The target is a ribbon-helix-helix domain-containing protein from Sphingomonadales.

Target sequence: MPPAYRPPVKRSVTIAGHPTSISLEPMFWDALEAEAARQALPVNALVARIDVERMEADDPPNLTSAIRQWLWRSRPGQIAP

Starting antibody Fv, numbered sequentially along each chain: VH: QVQLLESGAELARPGASVKLSCKASGYTFTDYYMQWVRQRPGQGLEWIGAIFPGNGYTRYSQKFKGKATLTADTSSSTASMQLSSLASEDSAVYYCARLGGNEHYWGQGTSVTVSS VL: DIQMTQSPSSLSASLGGKVTITCKANQDILGFLAWYQHKPGKGPRLLIYYSSNLASGISSRFSGSGSGRDYSFSISNLEPEDAATYYCLQGLRRAYTFGGGTKLEIK

The predicted pose of the binder on its target:
């Protein structure tokens, strides 16, 4: 059986014409790809939007943290008690 | 199916306030921004602002800061916009909308008429 | 706020023809631009999203292109129902901005 926890996977994502290295666990890559497909957008477009949004915070998290937080808030039925 | 149902037409005098409502159904209300847009007679569409009902976060066009106040009631899935200090230039049709991605949903529009 | 300059403000064209409308942003909007059709008494209708993708149920007579700050929208094989006002909308940030609109008349 596959392990319950998996290490992050590094991928290059082009944002505004610039390659950006992002490390996310497979479960978050899968969720990000599923959401991009649901919106009919390329993954890099969705990541670029998240990147712009995170910079509006008073103390912006790094991009990988912002992506995980964004996925948590966007996932129906995943409301932490 | 997604529906946005807006409140009825409003007639107001200059200096008054009105509150417009938009009841959402067919999706998880707290997961998407609700946008507000107006169209004055003979003019183009103007974006007013947006609210995220999940946490109450709002954004406003610079033009509408101080004019519009957005709220959301998650128990009734209803977004509201209060327009204050009404003037004749505020006479318009006001829309709520859920924008973004490959799908869009618009309310039917609420007419606001400001006359002395 | 991001400013959108849409041109022309109006145009007239013959049935079966082609028209092109442009929008220019005052900063890079990374392809986050939609095109809407608006007719009196109806809500706006989404035609194009993410600069070039057709919305669900929209004819391939409508098309969009562009990147960065400069975007174009075209209607080919014009039909009487295409008479409307067309708007671009930038959606990069939550503070969206419409272009000024283009009124299309069909002769």
């Amino acid at each position: 059986m596959p392990p319950a926890y998996r290490p992050p996977v590094k991928r290059s994502v082009t944002i505004a014409g610039h390659p950006t290295s992002i490390s996310l666990e497979p479960m978050f890559w899968d969720a990000l790809e599923a959401e991009a497909a649901r919106q009919a957008l390329p993954v890099n477009a969705l990541v670029a939007r998240i990147d712009v949004e995170r910079m509006e915070a008073d103390d912006p998290p790094n991009l990988t943290s912002a992506i995980r937080q964004w996925l948590w808030r966007s996932r129906p039925g995943q409301i932490a008690p | 199916q997604v529906q946005l149902l807006e409140s009825g037409a409003e007639l107001a005098r200059p200096g008054a306030s009105v509150k417009l409502s938009c009841k959402a159904s067919g999706y998880t209300f707290t997961d998407y921004y609700m946008q507000w847009v107006r169209q004055r007679p003979g003019q183009g569409l103007e974006w007013i602002g947006a609210i995220f009902p999940g946490n109450g976060y709002t954004r406003y066009s610079q033009k509408f800061k101080g004019k519009a106040t957005l709220t959301a009631d998650t128990s009734s899935s209803t977004a509201s916009m209060q327009l204050s200090s009404l003037a004749s230039e505020d006479s318009a049709v006001y829309y709520c909308a859920r924008l973004g991605g490959n799908e869009h949903y618009w309310g039917q529009g609420t007419s606001v008429t400001v006359s002395s | 706020d991001i400013q959108m300059t849409q041109s022309p403000s109006s145009l007239s064209a013959s049935l079966g023809g082609k028209v092109t409308i442009t929008c220019k942003a005052n900063q890079d909007i990374l392809g986050f631009l939609a095109w809407y059709q608006h007719k009196p008494g109806k809500g706006p209708r989404l035609l194009i999203y993410y600069s070039s993708n057709l919305a669900s149920g929209i004819s391939s007579r409508f098309s969009g292109s562009g990147s960065g700050r400069d975007y174009s929208f075209s209607i080919s094989n014009l039909e009487p129902e295409d008479a409307a006002t067309y708007y671009c909308l930038q959606g990069l940030r939550r503070a969206y901005t419409f272009g000024g609109g283009t009124k299309l008349e069909i002769k």

All structures and binding effects described here are predicted, not measured.

Q: Heavy-chain Tyr32 hydrogen-bonds to target Arg38. Light-chain Tyr50 rests against target Leu41, Pro42 and Ala45, while light-chain Asn53 and Gly91 hydrogen-bond to target Ala40 and Arg49, respectively. Is a design with heavy-chain tyrosine 32 to phenylalanine plus light-chain tyrosine 50 to arginine, asparagine 53 to valine and glycine 91 to isoleucine a weaker or stronger partner?

A: Far weaker, by prediction, so the starting design remains the incumbent, the best so far. No reliable bound structure emerges. Removing hydrogen-bonding groups and bringing charge to a nonpolar patch may both hurt.

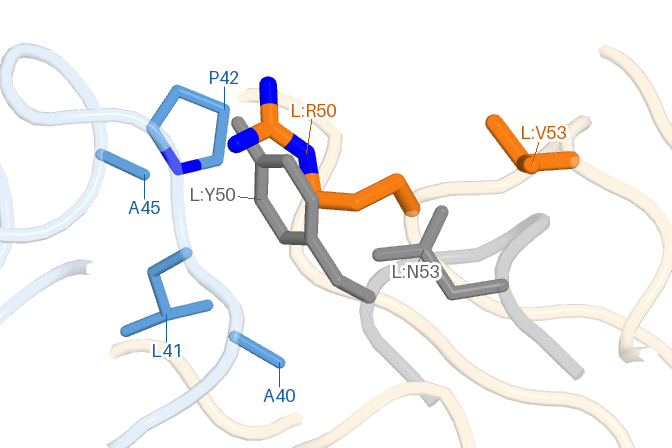
Light-chain tyrosine 50 to arginine and asparagine 53 to valine near target Ala40, Leu41, Pro42 and Ala45, with old side chains gray, new ones orange and target residues blue. Only one of the repeated predictions is pictured each time, with dashes for its possible hydrogen bonds; a bond that most other predictions lack is treated as absent in the text.

Q: Heavy-chain Arg59 grazes target Glu56. Light-chain Phe32 meets target Ala45 and Arg49, and light-chain Leu92 and Arg93 touch target Val52, the arginine also pairing with target Glu56. How would heavy-chain arginine 59 to histidine fare with light-chain phenylalanine 32 to threonine, leucine 92 to aspartate and arginine 93 to tyrosine?

A: Likely far worse than the incumbent, with no dependable placement. Losing a positive charge and adding a negative one probably suits the target's acidic Glu53 and Glu56 poorly.

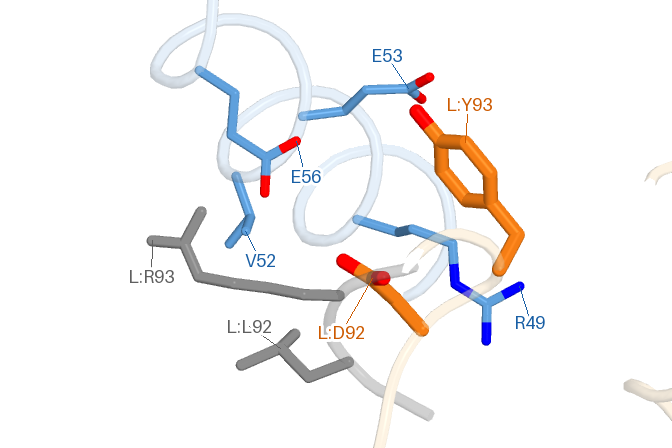
Light-chain arginine 93 to tyrosine and leucine 92 to aspartate, overlaid on the earlier pose near target Val52 and Glu56.

Q: Heavy-chain Asn102 and light-chain Tyr49 touch target Ala40, light-chain Leu30 touches target Ala16, and light-chain Tyr50 covers the target's Leu41 patch. Would heavy-chain asparagine 102 to isoleucine with light-chain leucine 30 to isoleucine, tyrosine 49 to aspartate and tyrosine 50 to leucine disrupt binding?

A: Yes, predicted binding falls sharply, and the complex becomes uncertain. The lost rings may be needed to cover this nonpolar surface.

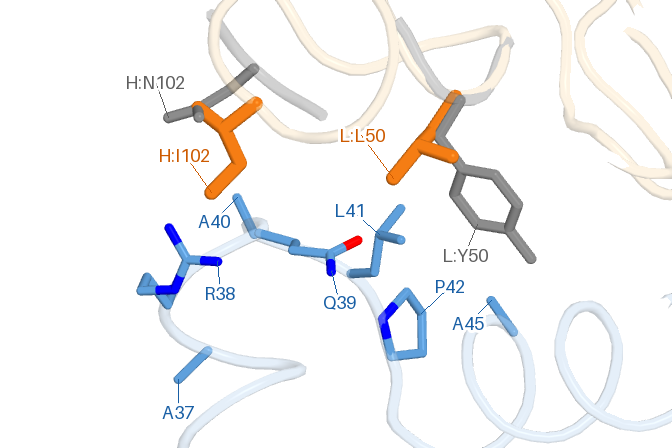
Light-chain tyrosine 50 to leucine and heavy-chain asparagine 102 to isoleucine, overlaid on the earlier pose near target Ala40, Leu41 and Pro42.

Q: Heavy-chain Tyr33 has no stable contact, whereas heavy-chain Asn102 and light-chain Tyr50 and Leu92 meet the target's Ala40, Leu41 patch and Val52, respectively. Is a design with heavy-chain tyrosine 33 to tryptophan and asparagine 102 to leucine, plus light-chain tyrosine 50 to tryptophan and leucine 92 to asparagine, weaker or stronger?

A: Much weaker, the prediction suggests. Larger rings may fit badly, but without a trustworthy structure the cause stays open.

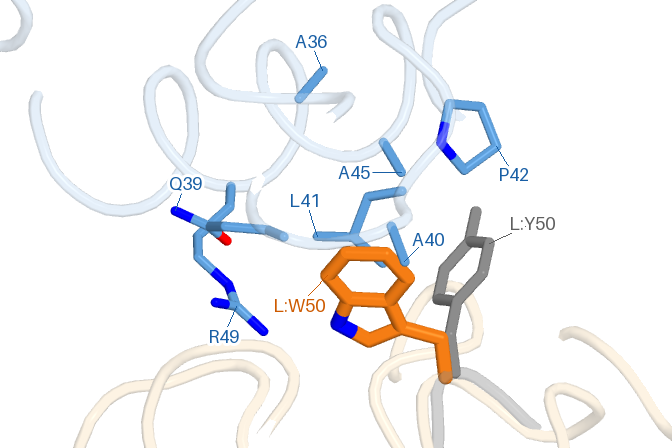
Light-chain tyrosine 50 to tryptophan, overlaid on the earlier pose near target Leu41, Pro42 and Ala45.

Q: Heavy-chain Asn102 lies against target Ala40. Were the binder to carry asparagine 102 to proline alone, how would it fare?

A: Likely on par with the incumbent, which stays. The proline has no lasting contact, but the binder shifts and its light chain reaches target Ala80 and Pro81, perhaps compensating.

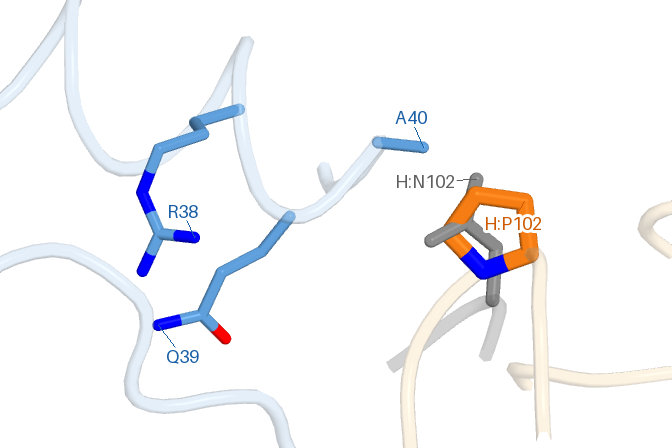
Heavy-chain asparagine 102 to proline near target Arg38, Gln39 and Ala40.

Q: Heavy-chain Gly100, in CDR-H3, makes no consistent contact. Would glycine 100 to leucine disrupt binding?

A: No, it enhances predicted binding, and this design becomes the incumbent. Leucine settles against target Arg38 and Gln39 at a helix end, probably covering nonpolar parts of these long side chains that glycine cannot reach.

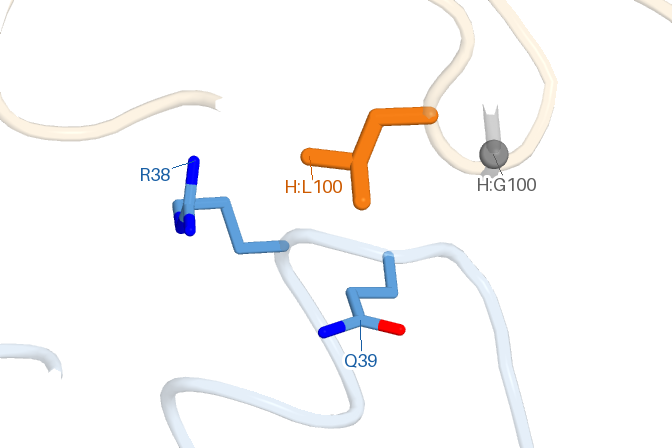
Heavy-chain glycine 100 to leucine near target Arg38 and Gln39.

Q: Heavy-chain Asn55 grazes target Arg73, and heavy-chain Arg59 now forms salt bridges with target Glu53 and Glu56. Light-chain Tyr50 and Leu92 still meet the target's Leu41 patch and Val52. Is a design with heavy-chain asparagine 55 to glutamine and arginine 59 to histidine, plus light-chain tyrosine 50 to isoleucine and leucine 92 to arginine, weaker or stronger?

A: Far weaker, as modelled, with no convincing bound arrangement. Mostly uncharged histidine is probably a poor partner for the glutamates, and nonpolar packing may suffer too.

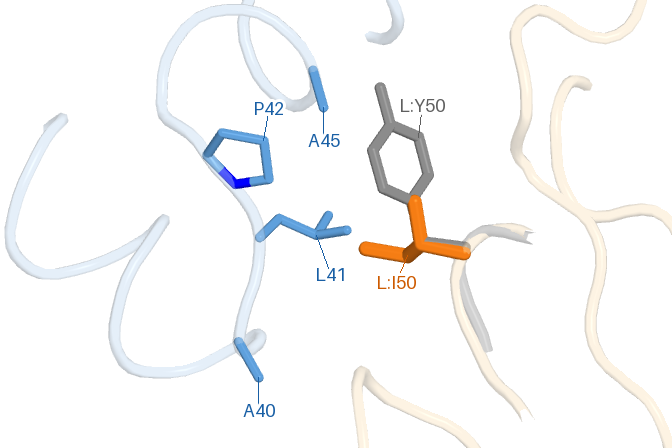
Light-chain tyrosine 50 to isoleucine, overlaid on the earlier pose near target Leu41, Pro42 and Ala45.

Q: Heavy-chain Met34 has no regular contact, heavy-chain Phe52 and Asn102 touch target Ser74 and Ala40, respectively, and light-chain Gly91 skims target Arg49. How would heavy-chain methionine 34 to isoleucine, phenylalanine 52 to tyrosine and asparagine 102 to proline fare with light-chain glycine 91 to threonine?

A: Likely better than the incumbent, and all four edits carry forward. Heavy-chain Tyr52 hydrogen-bonds to target Ser74's backbone, and light-chain Thr91's backbone to target Arg49. Heavy-chain Pro102 touches target Ala40, heavy-chain Asn55 gains target Ile79, and the isoleucine stays out of contact. The hydrogen bonds may help, though no edit can be credited alone.

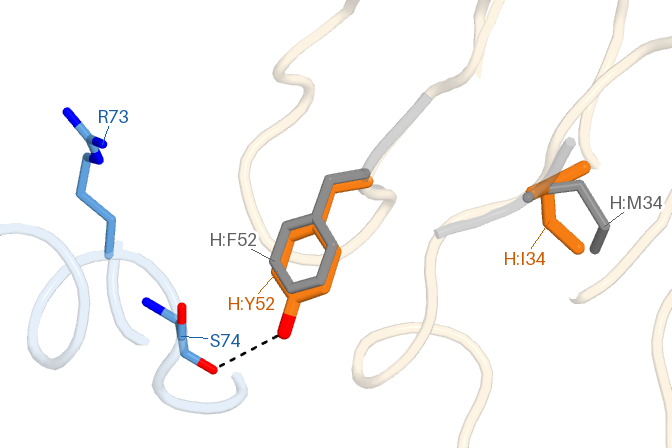
Heavy-chain phenylalanine 52 to tyrosine and methionine 34 to isoleucine, with target Arg73 and Ser74.

Q: Heavy-chain Asp31's backbone hydrogen-bonds to target Arg38, and light-chain Leu92 leans on target Val52. Would heavy-chain aspartate 31 to isoleucine with light-chain leucine 92 to proline disrupt binding?

A: Yes, severely, by prediction. Isoleucine keeps the bond and adds target Pro76, but proline loses its contact and light-chain Thr91 releases target Arg49. Proline may distort CDR-L3, outweighing contacts gained elsewhere.

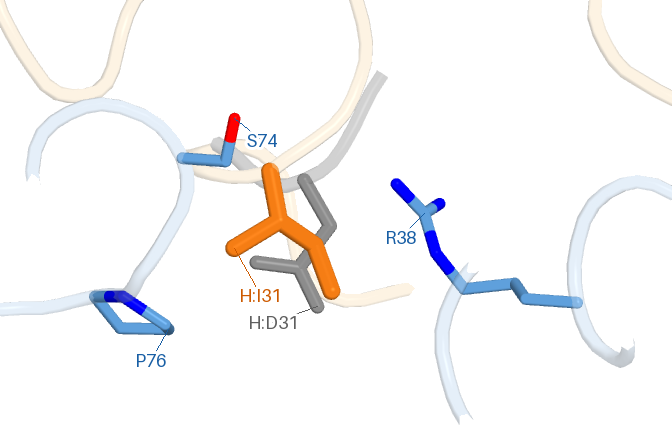
Heavy-chain aspartate 31 to isoleucine near target Arg38 and Pro76.

Q: Neither heavy-chain Tyr33 nor light-chain Ala55 steadily touches the target. Is a design with tyrosine 33 to glutamate and alanine 55 to glycine a weaker or stronger partner?

A: Stronger, it appears from the prediction, making it the incumbent. Neither new residue makes contact. Heavy-chain Tyr52 gains packing against target Ser74 and light-chain Arg94 a salt bridge to target Glu53, while light-chain Phe32 leaves target Leu41. The benefit seems indirect.

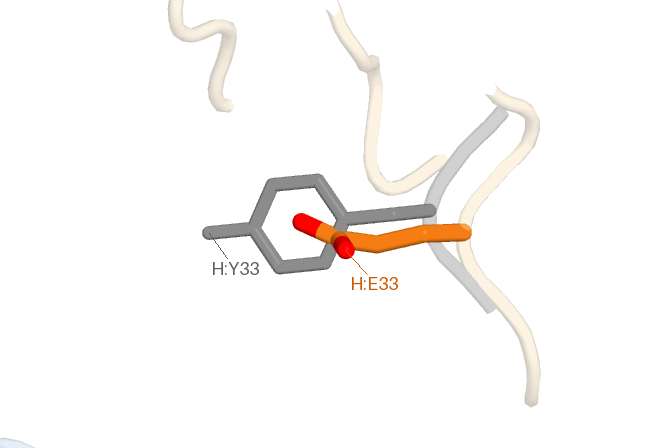
Heavy-chain tyrosine 33 to glutamate, with no target residue close enough to draw.

Q: Heavy-chain Tyr52 holds target Ser74, and heavy-chain Tyr57 lies against target Arg73, Ala80 and Pro81. How would the binder fare with tyrosine 52 to glutamine and tyrosine 57 to tryptophan?

A: Likely level with the incumbent, which is kept. Glutamine loses contact and tryptophan retains only target Arg73, so the contacts do not explain the tie.

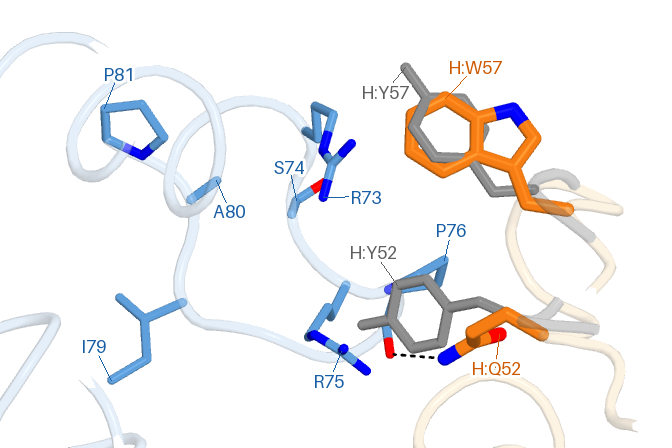
Heavy-chain tyrosine 57 to tryptophan and tyrosine 52 to glutamine near target Arg73, Ser74, Ala80 and Pro81.

Q: Heavy-chain Gly101 brushes target Arg38 and Gln39. Would glycine 101 to tryptophan disrupt binding?

A: Yes, computed binding drops steeply. The ring makes only glancing contact, and heavy-chain Gly54 loses its backbone hydrogen bond with target Gly77. Bulk here may displace the heavy chain.

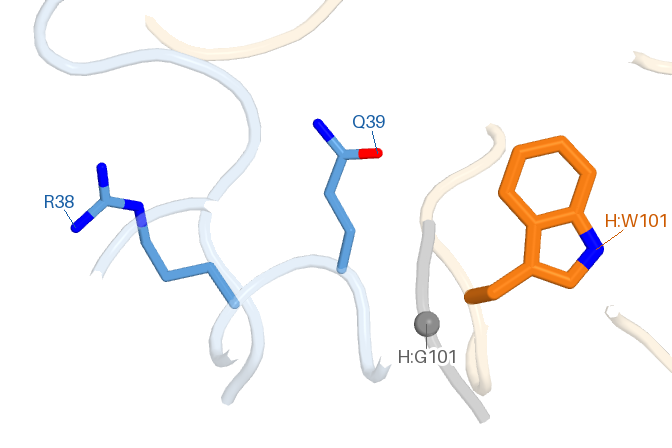
Heavy-chain glycine 101 to tryptophan near target Arg38 and Gln39.

Q: Heavy-chain Asp31 and Leu100 engage target Arg38, heavy-chain Tyr57 meets the target's Arg73 and tail, and light-chain Phe32 covers target Ala45 and Arg49. Is a design with heavy-chain aspartate 31 to serine, tyrosine 57 to aspartate and leucine 100 to glycine, plus light-chain phenylalanine 32 to methionine, weaker or stronger?

A: It is expected to be far weaker. Serine and methionine preserve the old contacts, but the leucine's packing vanishes and the new aspartate sits near target Glu53. Lost packing and charge repulsion are plausible causes.

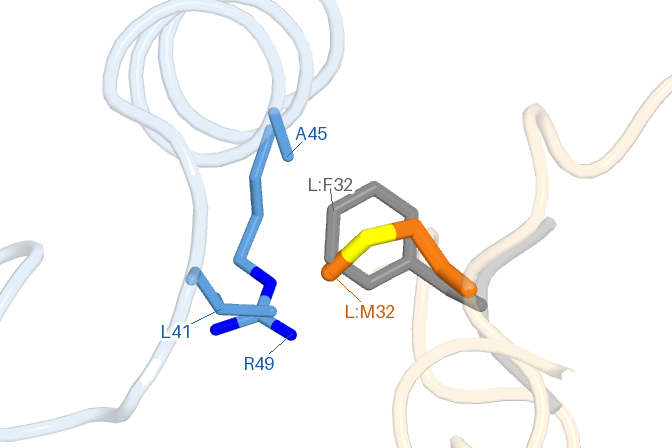
Light-chain phenylalanine 32 to methionine near target Leu41, Ala45 and Arg49.

Q: Heavy-chain Gly101 skims target Arg38 and Gln39, while light-chain Arg93 touches target Val52 and pairs with target Glu56. How would glycine 101 to tyrosine fare with arginine 93 to asparagine?

A: Likely worse than the incumbent. Tyrosine gains packing and a hydrogen bond with target Arg38, but heavy-chain Leu100 loses that residue and heavy-chain Gly54 again releases target Gly77. Asparagine forfeits the salt bridge. These losses probably outweigh the gains.

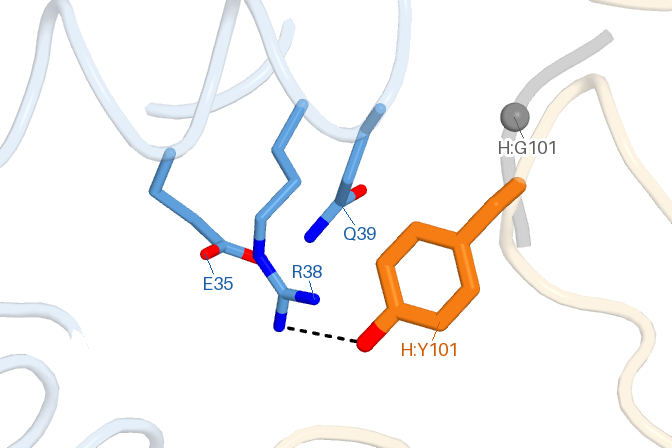
Heavy-chain glycine 101 to tyrosine near target Glu35, Arg38 and Gln39.

Q: Heavy-chain Tyr57 contacts target Arg73, Ala80 and Pro81. Would tyrosine 57 to tryptophan alone disrupt binding?

A: No, predicted binding looks undisturbed, and the incumbent stays. Tryptophan touches the same residues, suggesting that either ring serves.

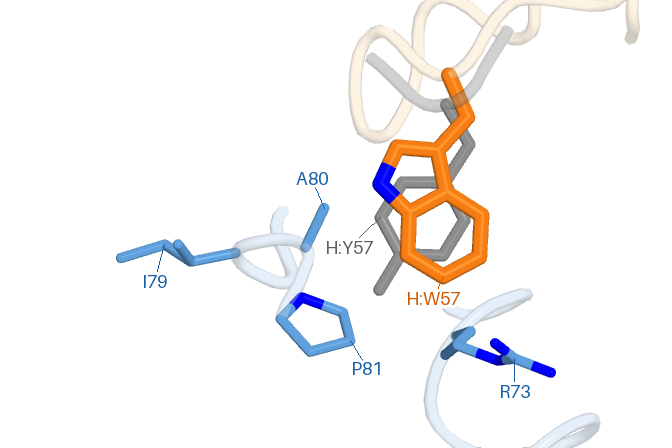
Heavy-chain tyrosine 57 to tryptophan near target Arg73, Ala80 and Pro81.

Q: The backbones of heavy-chain Asp31 and light-chain Thr91 hydrogen-bond to target Arg38 and Arg49, respectively. Heavy-chain Asn55 bonds to the target backbone at Arg73 and Ala80, and light-chain Arg94 pairs with target Glu53. Is a design with heavy-chain aspartate 31 to glutamate and asparagine 55 to aspartate, plus light-chain threonine 91 to tyrosine and arginine 94 to phenylalanine, weaker or stronger?

A: Much weaker, by prediction. Glutamate and tyrosine keep their backbone bonds, but aspartate, lacking a side-chain hydrogen donor, only grazes target Arg73. The bond to target Gly77 and the arginine's salt bridge also disappear, and together these losses plausibly explain the drop.

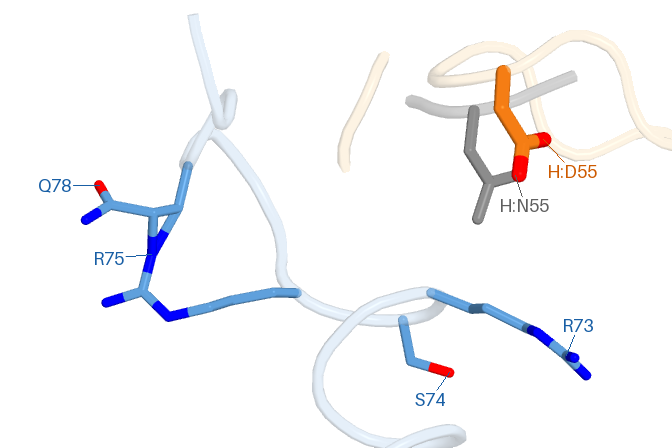
Heavy-chain asparagine 55 to aspartate near target Arg73 and Gln78.

The best design carries heavy-chain Glu33, Ile34, Tyr52, Leu100 and Pro102 with light-chain Gly55 and Thr91. It is predicted to bind far better than the start, with moderate confidence in its modelled interface.

Final sequence: VH: QVQLLESGAELARPGASVKLSCKASGYTFTDYEIQWVRQRPGQGLEWIGAIYPGNGYTRYSQKFKGKATLTADTSSSTASMQLSSLASEDSAVYYCARLLGPEHYWGQGTSVTVSS VL: DIQMTQSPSSLSASLGGKVTITCKANQDILGFLAWYQHKPGKGPRLLIYYSSNLGSGISSRFSGSGSGRDYSFSISNLEPEDAATYYCLQTLRRAYTFGGGTKLEIK

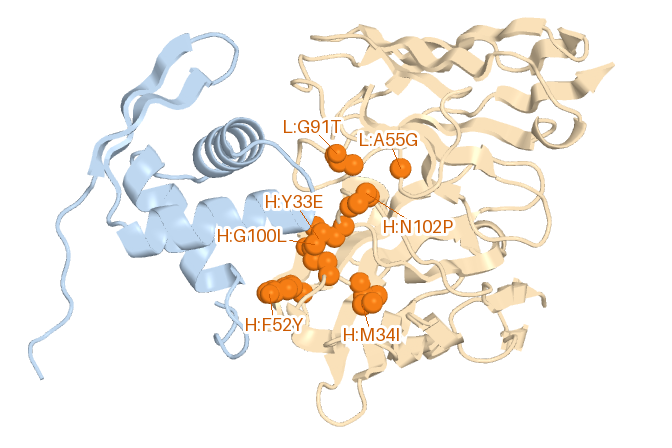
The final complex, with the target pale blue, the binder pale orange and side chains that differ from the start as orange spheres.

On the heavy chain, the predictions favor leucine at 100 against target Arg38 and Gln39, with glycine kept at 101. Toward the target's tail, they favor hydrogen bonds from heavy-chain Gly54 and Asn55 and an aromatic ring at 57.

On the light chain, where the evidence comes from combined edits, they favor Tyr50 on target Leu41, Pro42 and Ala45, and nonpolar Leu92 on target Val52. They also favor a backbone bond from light-chain 91 to target Arg49, and arginines at 93 and 94 facing target Glu56 and Glu53. They disfavor bulky rings at heavy-chain 101 and, less certainly, proline at light-chain 92 and acidic side chains beside the target's glutamates.